# Tuning an antibody Fv against a DUF1987 protein

A lysine on one of the target's helices, met by an aspartate and a glutamate from the antibody, was the most distinctive residue of this site. The target was a DUF1987 domain-containing protein from Bacteroidota, possibly one domain of a longer chain. Every structure and every effect on binding described here was predicted by computation, not measured.

Target sequence: MNALIIEPSDFSPKVVLDPTKNVFELSGESRPENTSKFYVPILQWLEQYQSVLYWEKDKFGQGAQRTFEFKFDYFNSTSAKFIMDVLMQLDKMAQEGYNINAKWHYDKRDEDMKESGEEFSKLLKKLPIEFVEI

Starting Fv: VH: QVQLVESGPGRVKPSQTLSLTCTVSGDSISSARYYLNWIRQPAGKELEWIGRIEYKGRTDYNPSLKSRVTISVDRSKNEFSLTLNSVTAADTAVYFCGRLYWNPSDSYWGQGTLVTVSS VL: AIQMTQSPSTLSASVGDRVTITCRASQDIYYMAAWYQQKPGKAPKLLIYDADKLQSGVPTRFSGSGSGTEFTLTISSLQPDDFASYYCQQENGIYTFGRGTKVEIK

Computed backbone of the complex, before any changes:
């Protein structure tokens, strides 16, 4: 399965979703002018990846741990809806028994970023989420 | 239960500044990442979004109003405000405030306040 | 900004009728559409969010559908309480409302 790599801009985060290197990261600032145009490819990639994991389940069991890193400096309201959708997709994969977890990074001075991660986590059923102070 | 109440003068003279305050009761505006919005509706006309203030104080404004609009927050009073400069009769409308959230079960609107621009 | 073209502007209907209102976005907005109901002198009330999800407390006769650029609000059997104005809204960036549809008693 091909990696999804999106370079950061002033308005949109860096995205690295690379199963071969076991690197899964979203980082930076998210306030794209067209939020769905930015995030829909990410959601579609995750749906495809879930299908790949389903097929590989017989060969690898749960497989290596897959850690999704969320390293946002800022995100706006429309991005928050899609970030929740990304987390919900990961939660769905975790509910199917795949070895997936998330790390939510926040600056120690950014209580609002920590609180955002905590609010998202209330809707998750199975996905482990670790809060990482930086 | 969460309630939003708009307050301010009911009448503003042309060329003056319209100032409104939205007071939120029953919950805080400072403990979560809420989107604090203003919309308006002239009599018999469509809804118009004015703008919002978000996380870390970033604002987004309707481009048609951007040069005249400021939205601000007083978290200590659990309030947010709208300032619209250089008003004309075209700014006569019912103004609504909203505390919106990415999960809409926690989104609320005020009941509106009429502002008339006249001499 | 993304424009929302709503139709019809006015609709006359009887209690029990199936009512359909459409909204077209000038750009692809995926599921980032909402529908509001507004009665005279009242705040807008959210009916549908994320194109097809029913807000808590809204009667199931209301439904939303669509994605991309075309969205539909349907009232399956119009009730007396449903005579109101309806607005679509896009949320894929800054907010934009449609011009509204007034549903009137026939």
């Amino acid at each position: 399965m091909n990696a999804l790599i999106i370079e950061p801009s002033d308005f949109s985060p860096k995205v690295v979703l690379d199963p071969t290197k076991n690197v899964f990261e979203l980082s930076g600032e998210s306030r794209p002018e067209n939020t769905s145009k930015f995030y829909v490819p990410i959601l579609q990639w995750l749906e495809q990846y879930q299908s790949v994991l389903y097929w590989e389940k017989d060969k690898f069991g749960q497989g290596a741990q897959r850690t999704f890193e969320f390293k946002f400096d800022y995100f706006n309201s429309t991005s928050a809806k899609f970030i929740m959708d990304v987390l919900m997709q990961l939660d769905k994969m975790a509910q199917e028994g795949y070895n997936i977890n998330a790390k939510w990074h926040y600056d120690k001075r950014d209580e609002d970023m920590k609180e955002s991660g905590e609010e998202f986590s209330k809707l998750l059923k199975k996905l482990p989420i670790e809060f990482v102070e930086i | 239960q969460v309630q939003l109440v708009e307050s301010g003068p009911g009448r503003v003279k042309p060329s003056q500044t319209l100032s409104l305050t939205c007071t939120v009761s029953g919950d805080s505006i400072s403990s979560a990442r809420y989107y604090l919005n203003w919309i308006r509706q002239p009599a018999g006309k469509e809804l118009e979004w004015i703008g919002r203030i978000e996380y870390k104080g970033r604002t987004d404004y309707n481009p048609s109003l951007k040069s005249r609009v400021t939205i601000s927050v007083d978290r200590s009073k659990n309030e947010f405000s709208l300032t619209l400069n250089s008003v004309t009769a075209a700014d006569t409308a019912v103004y609504f405030c909203g505390r919106l959230y990415w999960n809409p079960s926690d989104s609320y609107w005020g009941q509106g306040t009429l502002v008339t621009v006249s001499s | 900004a993304i424009q929302m073209t709503q139709s019809p502007s006015t609709l006359s209907a009887s209690v029990g009728d199936r009512v359909t209102i459409t909204c077209r976005a000038s750009q692809d907005i995926y599921y980032m559409a909402a529908w509001y109901q507004q009665k005279p002198g009242k705040a807008p009330k959210l009916l549908i969010y994320d194109a097809d999800k029913l807000q808590s407390g809204v009667p199931t006769r209301f439904s939303g559908s669509g994605s991309g650029t075309e969205f539909t609000l349907t009232i399956s059997s119009l009730q007396p309480d449903d005579f109101a104005s309806y607005y679509c809204q896009q949320e894929n960036g800054i907010y934009t409302f449609g011009r509204g549809t007034k549903v009137e008693i026939k």

Numbering is sequential along each chain, with no antibody scheme applied. Antibody residues carry VH or VL, and residues without a prefix belong to the target, as does that lysine, K81. Each mutant was made from the best design so far, called the template, and compared with it.

## VL Y30→I

VL Y30→I decreased predicted affinity. In CDR-L1, the tyrosine had rested against S36, V40 and F82, and the isoleucine reached the same residues. However, neighbouring VL Y31 lost contact with F82, and VH Y55 lost its hydrogen bond to D110, while new contacts formed with N34, T78 and K81. The branched side chain may have unsettled the loop, but the contacts gave no clear cause. The starting design remained the template.

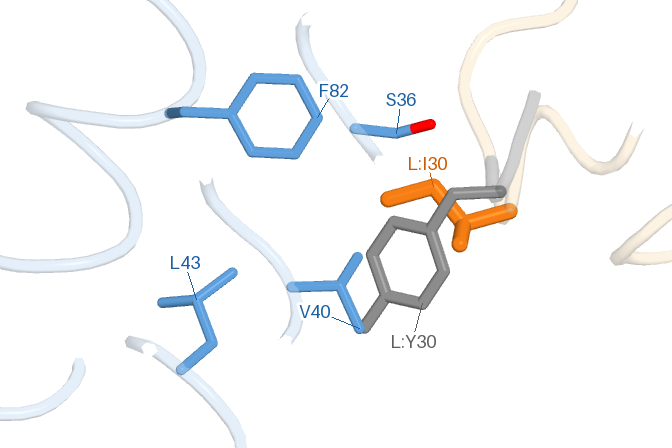
VL Y30→I beside S36, V40, L43 and F82, with the old side chain in gray, the new one in orange and target residues in blue. Dashes in these pictures mark polar contacts in a single prediction; the discussion ignores those that don't recur across predictions.

## VH W102→Y

VH W102→Y was predicted to be neutral. The CDR-H3 tryptophan had covered a largely hydrophobic helical patch made of A80, M84, E119, F120 and L123. The smaller tyrosine kept F120 and picked up K81, but let go of the rest. An aromatic ring against F120 may have been enough, even with less surface covered. The tryptophan stayed in the template.

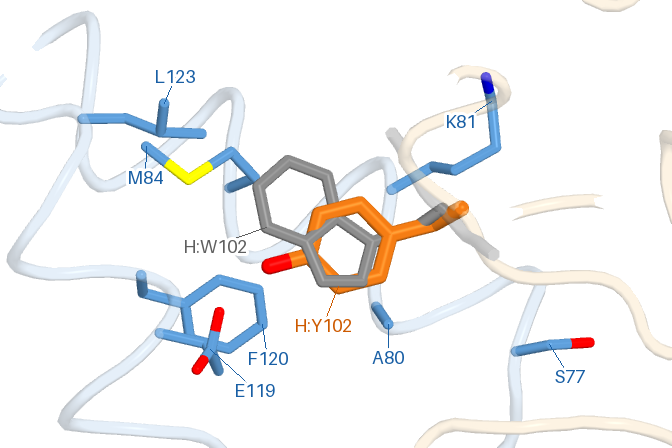
VH W102→Y among S77, A80, K81, M84, E119, F120 and L123.

## VH Y35→S

With VH Y35→S, the modelled interface was essentially unchanged. This CDR-H1 tyrosine had leaned on S77, which the serine only grazed. Since removing the ring cost nothing evident, that contact probably contributed little in the starting design. The change was not kept.

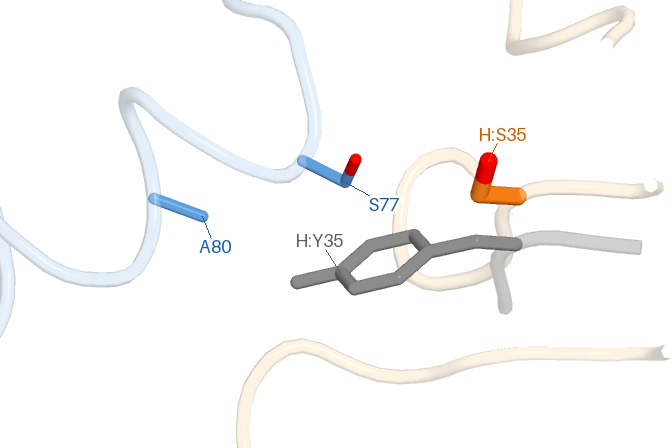
VH Y35→S near S77 and A80.

## VH Y55→N

The VH Y55→N mutant was more likely to bind, by the model. The CDR-H2 tyrosine had touched Y74 and D112 and hydrogen-bonded to D110. Asparagine kept only the Y74 contact, while VH K56 also settled against Y74 and VL M32 against K81.

Giving up a hydrogen bond can pay if the group making it fits awkwardly or shields charged residues from water. Plausibly, a small polar side chain suited the space beside these aspartates better and let the loop sit closer to Y74. This mutant became the template.

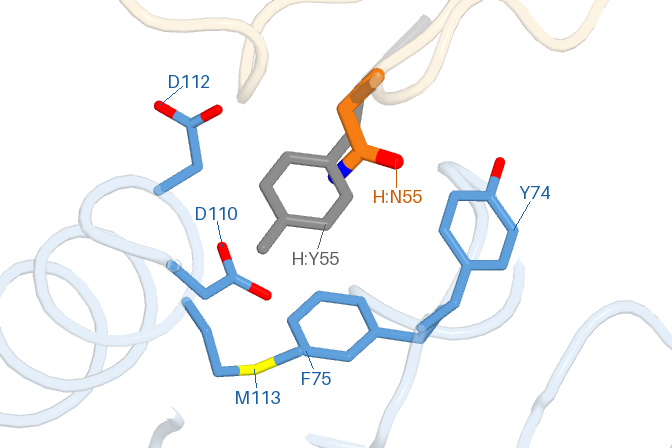
VH Y55→N with Y74, F75, D110, D112 and M113.

## VL Y31→G

VL Y31→G scored below the new template. The CDR-L1 tyrosine had done two jobs, laying its ring against F82 and hydrogen-bonding to D85. Glycine made no lasting contact, and across the interface VH N55 and VH K56 both came away from Y74. Tyrosine seemed well matched to a spot where an aromatic residue sat beside a carboxylate, although the flexibility of glycine could also have contributed. VL Y31 was retained.

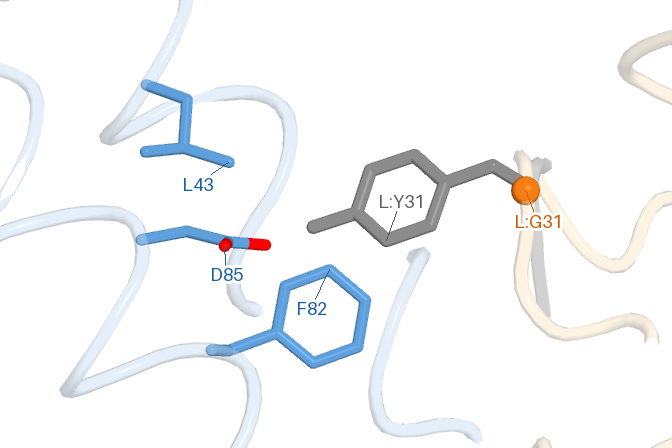
VL Y31→G facing L43, F82 and D85.

## VH R33→I

Predicted affinity held steady with VH R33→I. The CDR-H1 arginine had stretched along E115 and E119, forming a salt bridge with E115. Isoleucine touched F75, N76 and S77 instead, and VH Y35 gained hydrogen bonds to T78, while VH S31 lost its bond to E115. This looked like an even trade of charged contacts for packing and hydrogen bonds elsewhere. The template kept its arginine.

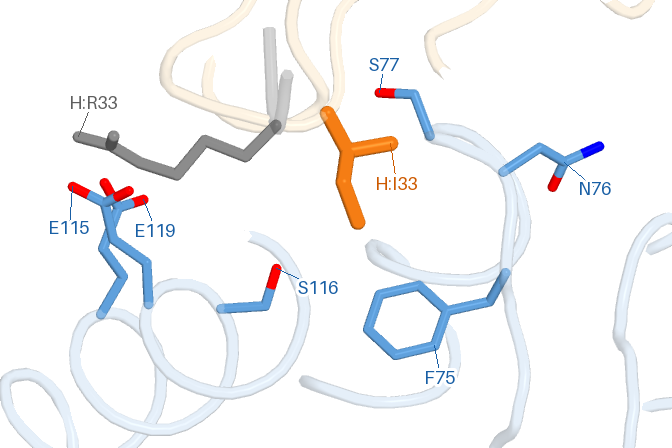
VH R33→I with F75, N76, S77, E115, S116 and E119.

## VL I29→F

The modelled interface deteriorated with VL I29→F. Both side chains merely brushed S36, so direct contact did not account for it. This CDR-L1 position often points inward and supports the loop, and a larger ring may have shifted how the Fv sat. Consistent with that, VH N55 and VH K56 lost Y74 and VH Y101 lost E119, although VH CDR-H1 made new contacts. The change was dropped.

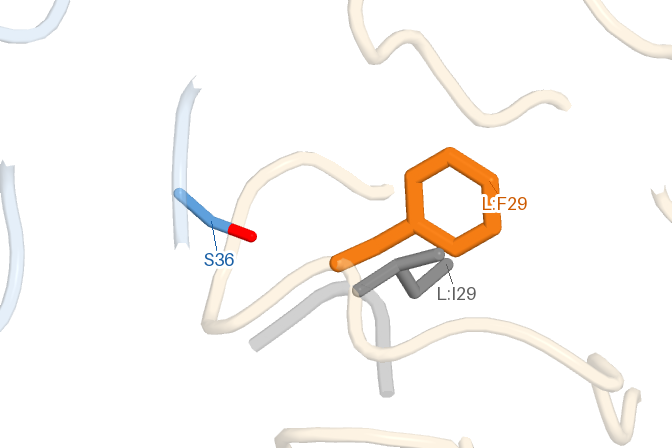
VL I29→F next to S36.

## VH Y101→G

VH Y101→G was predicted to be deleterious. The CDR-H3 tyrosine had lain against E119, whereas glycine had no steady partner. VH R33 formed a salt bridge with E119, but VH N55 and VH K56 again slipped off Y74. The cost may have come from losing the ring, from loosening the backbone next to VH W102, or from both. The tyrosine was kept.

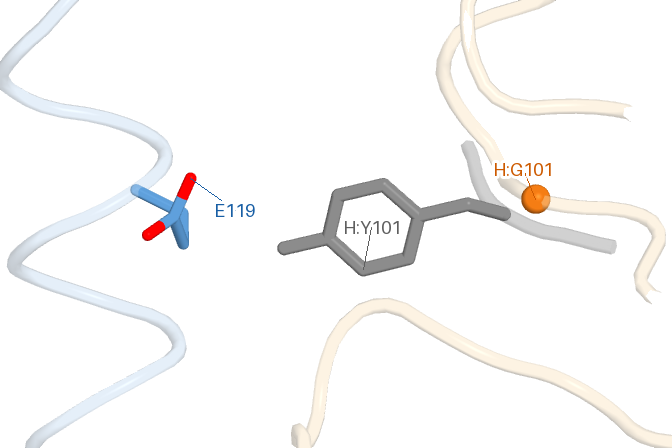
VH Y101→G opposite E119.

## VL D50→G

VL D50→G scored level with the template. It removed the salt bridge from CDR-L2 to K81, and no other contact changed. VL E91 still paired with that lysine, which probably made the aspartate redundant. Salt bridges often yield little net benefit, because both partners must give up some of their interactions with water. The template stayed as it was.

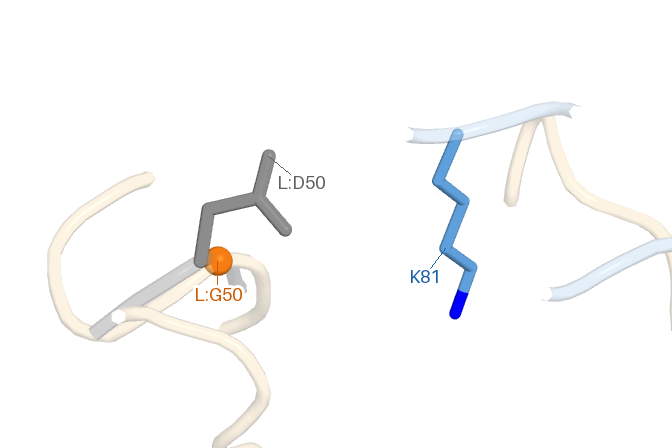
VL D50→G beside K81.

## VH S31→L

The VH S31→L mutant was neither more nor less likely to bind, by the model. The CDR-H1 serine had hydrogen-bonded to D112 and E115, and leucine made no stable contact. VH A32 moved against D112 and VH R33 gained a salt bridge to E119, perhaps compensating. VH Y101 and VH W102 also lost touch with E119, which suggested that packing there was not essential in itself. The serine remained.

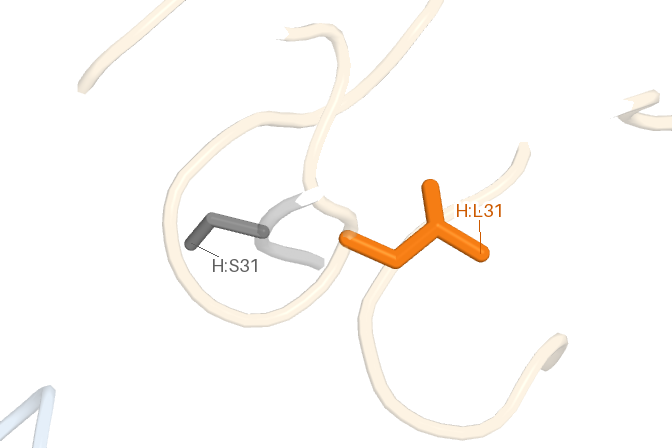
VH S31→L, with the old binder laid onto the new pose and no target residue close enough to draw.

## VH R58→M

VH R58→M left predicted affinity about where it was. The CDR-H2 arginine had formed a salt bridge with E29 and touched Y74, but it also sat near the positive charge of R31. Methionine gave up both the attraction and the repulsion, and lay against R31 and Y74. The gains and losses plausibly cancelled, and the change was not carried forward.

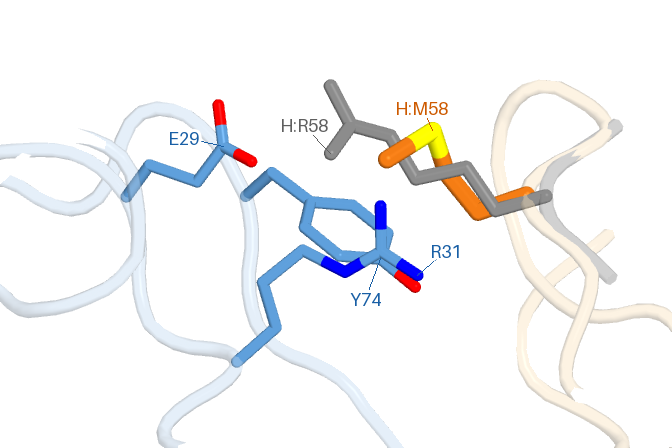
VH R58→M among E29, R31 and Y74.

## VL Y30→S

VL Y30→S was neutral in the prediction. In this template the tyrosine's only firm contact was V40, and the serine just skimmed S36 and V40. VH W102 also lost contact with K81. Because serine was tolerated, the earlier result with isoleucine was hard to blame simply on the missing ring. Branching may have been the problem, though the two mutants had different templates. The tyrosine stayed.

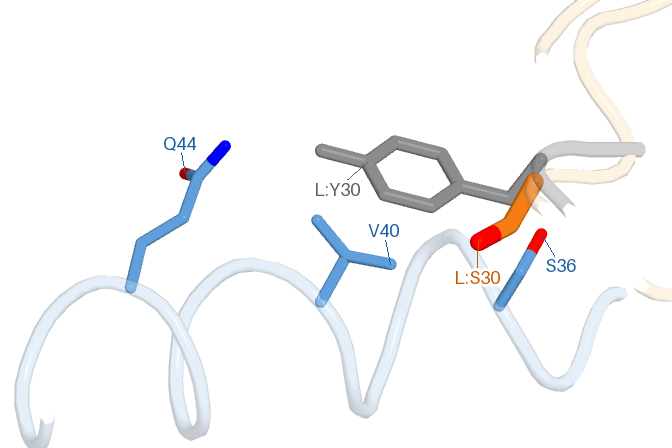
VL Y30→S near S36, V40 and Q44.

## VH R58→Y

Predicted affinity increased with VH R58→Y. In place of the arginine's salt bridge, the tyrosine hydrogen-bonded to E29, and it made close contact with E29, R31 and Y74. Elsewhere, VH R33 gave up its E115 salt bridge and gained contacts with F75 and S116, while VH Y35 gained a hydrogen bond to N76.

The methionine mutant offered a useful comparison, since it too had removed the like charge near R31, without a net gain. Tyrosine probably did better because it relieved that repulsion while still giving E29 a polar partner, and it added a broad, flat surface. This mutant became the template.

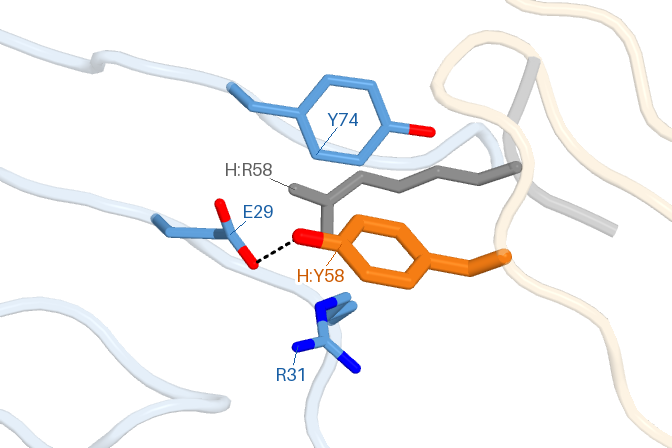
VH R58→Y among E29, R31 and Y74.

## VH Y34→Q

VH Y34→Q made binding less likely, by the model. Neither residue at this CDR-H1 position touched the target consistently, but both neighbours were affected. VH R33 lost F75 and S116, and VH Y35 lost its hydrogen bond to N76, undoing contacts that had arrived with VH Y58. The ring may have braced the loop from within the antibody, so that new contacts from VH A32 and VH E54 could not make up for its loss. The change was discarded.

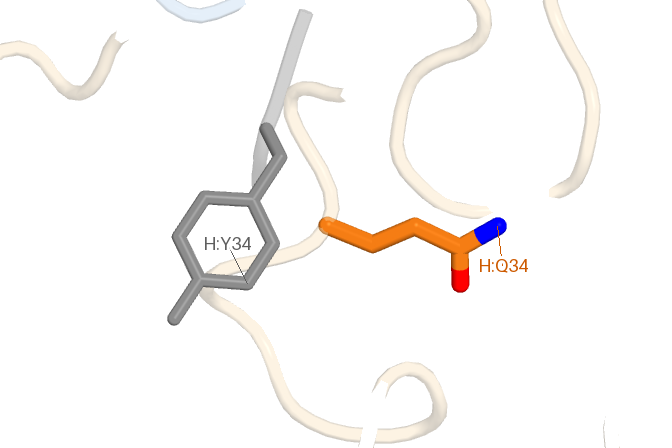
VH Y34→Q, with no target residue near enough to be drawn.

## VL I94→L

VL I94→L made no appreciable difference to the modelled interface. Neither isomer at this CDR-L3 position had a steady target contact, and the only new contact was VL D50 resting closer against K81. That was unsurprising for a conservative swap off the contact surface, and the template was unchanged.

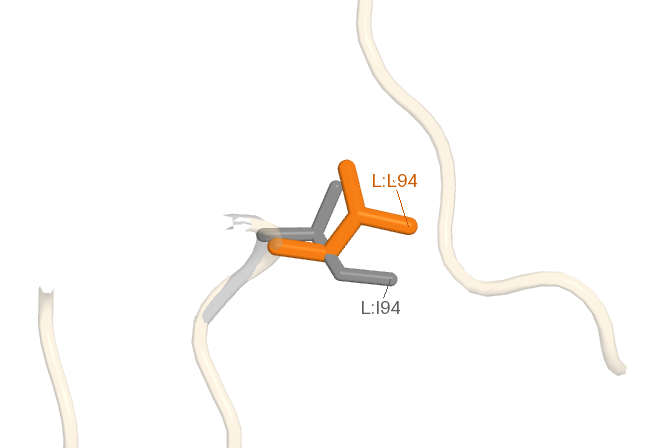
VL I94→L, with no target residue within drawing distance.

## The final design

The best design carried VH Y55→N + VH R58→Y, both in CDR-H2. It scored far above the starting design, and its interface was predicted with confidence.

Final Fv: VH: QVQLVESGPGRVKPSQTLSLTCTVSGDSISSARYYLNWIRQPAGKELEWIGRIENKGYTDYNPSLKSRVTISVDRSKNEFSLTLNSVTAADTAVYFCGRLYWNPSDSYWGQGTLVTVSS VL: AIQMTQSPSTLSASVGDRVTITCRASQDIYYMAAWYQQKPGKAPKLLIYDADKLQSGVPTRFSGSGSGTEFTLTISSLQPDDFASYYCQQENGIYTFGRGTKVEIK

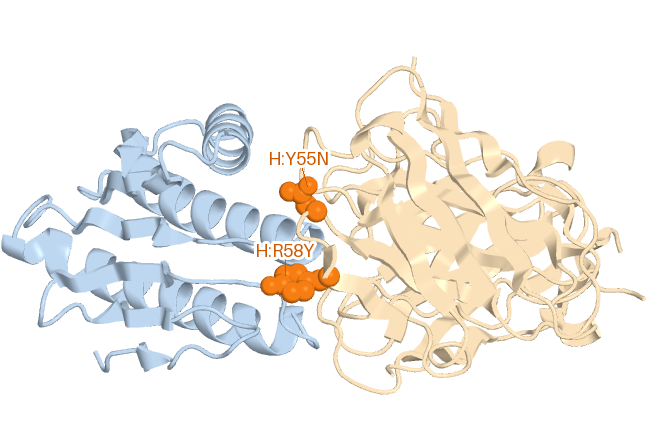
The final complex, with the target in pale blue, the binder in pale orange and side chains that differ from the start as orange spheres.

## What this target wants from a binder

Around E29, R31 and Y74, the predictions favored an uncharged aromatic able to hydrogen-bond at VH 58, with a small polar residue at VH 55. On the helical surface, they favored tyrosine at VL 31 against F82 and D85, and tyrosine over glycine at VH 101. At VH 102, either tryptophan or tyrosine served against F120.

K81 paired with VL D50 and VL E91, though the aspartate was dispensable. VL N92 hydrogen-bonded to N34, T35 and S36, but neither it nor VL E91 was varied. VH 31, VH 33, VH 35 and VL 94 each tolerated the one substitution tried.

The predictions argued against glycine at VL 31 or VH 101, isoleucine at VL 30, and phenylalanine at VL 29. They also favored keeping VH Y34, which, like VL I29, appeared to matter for loop shape despite little or no contact with the target.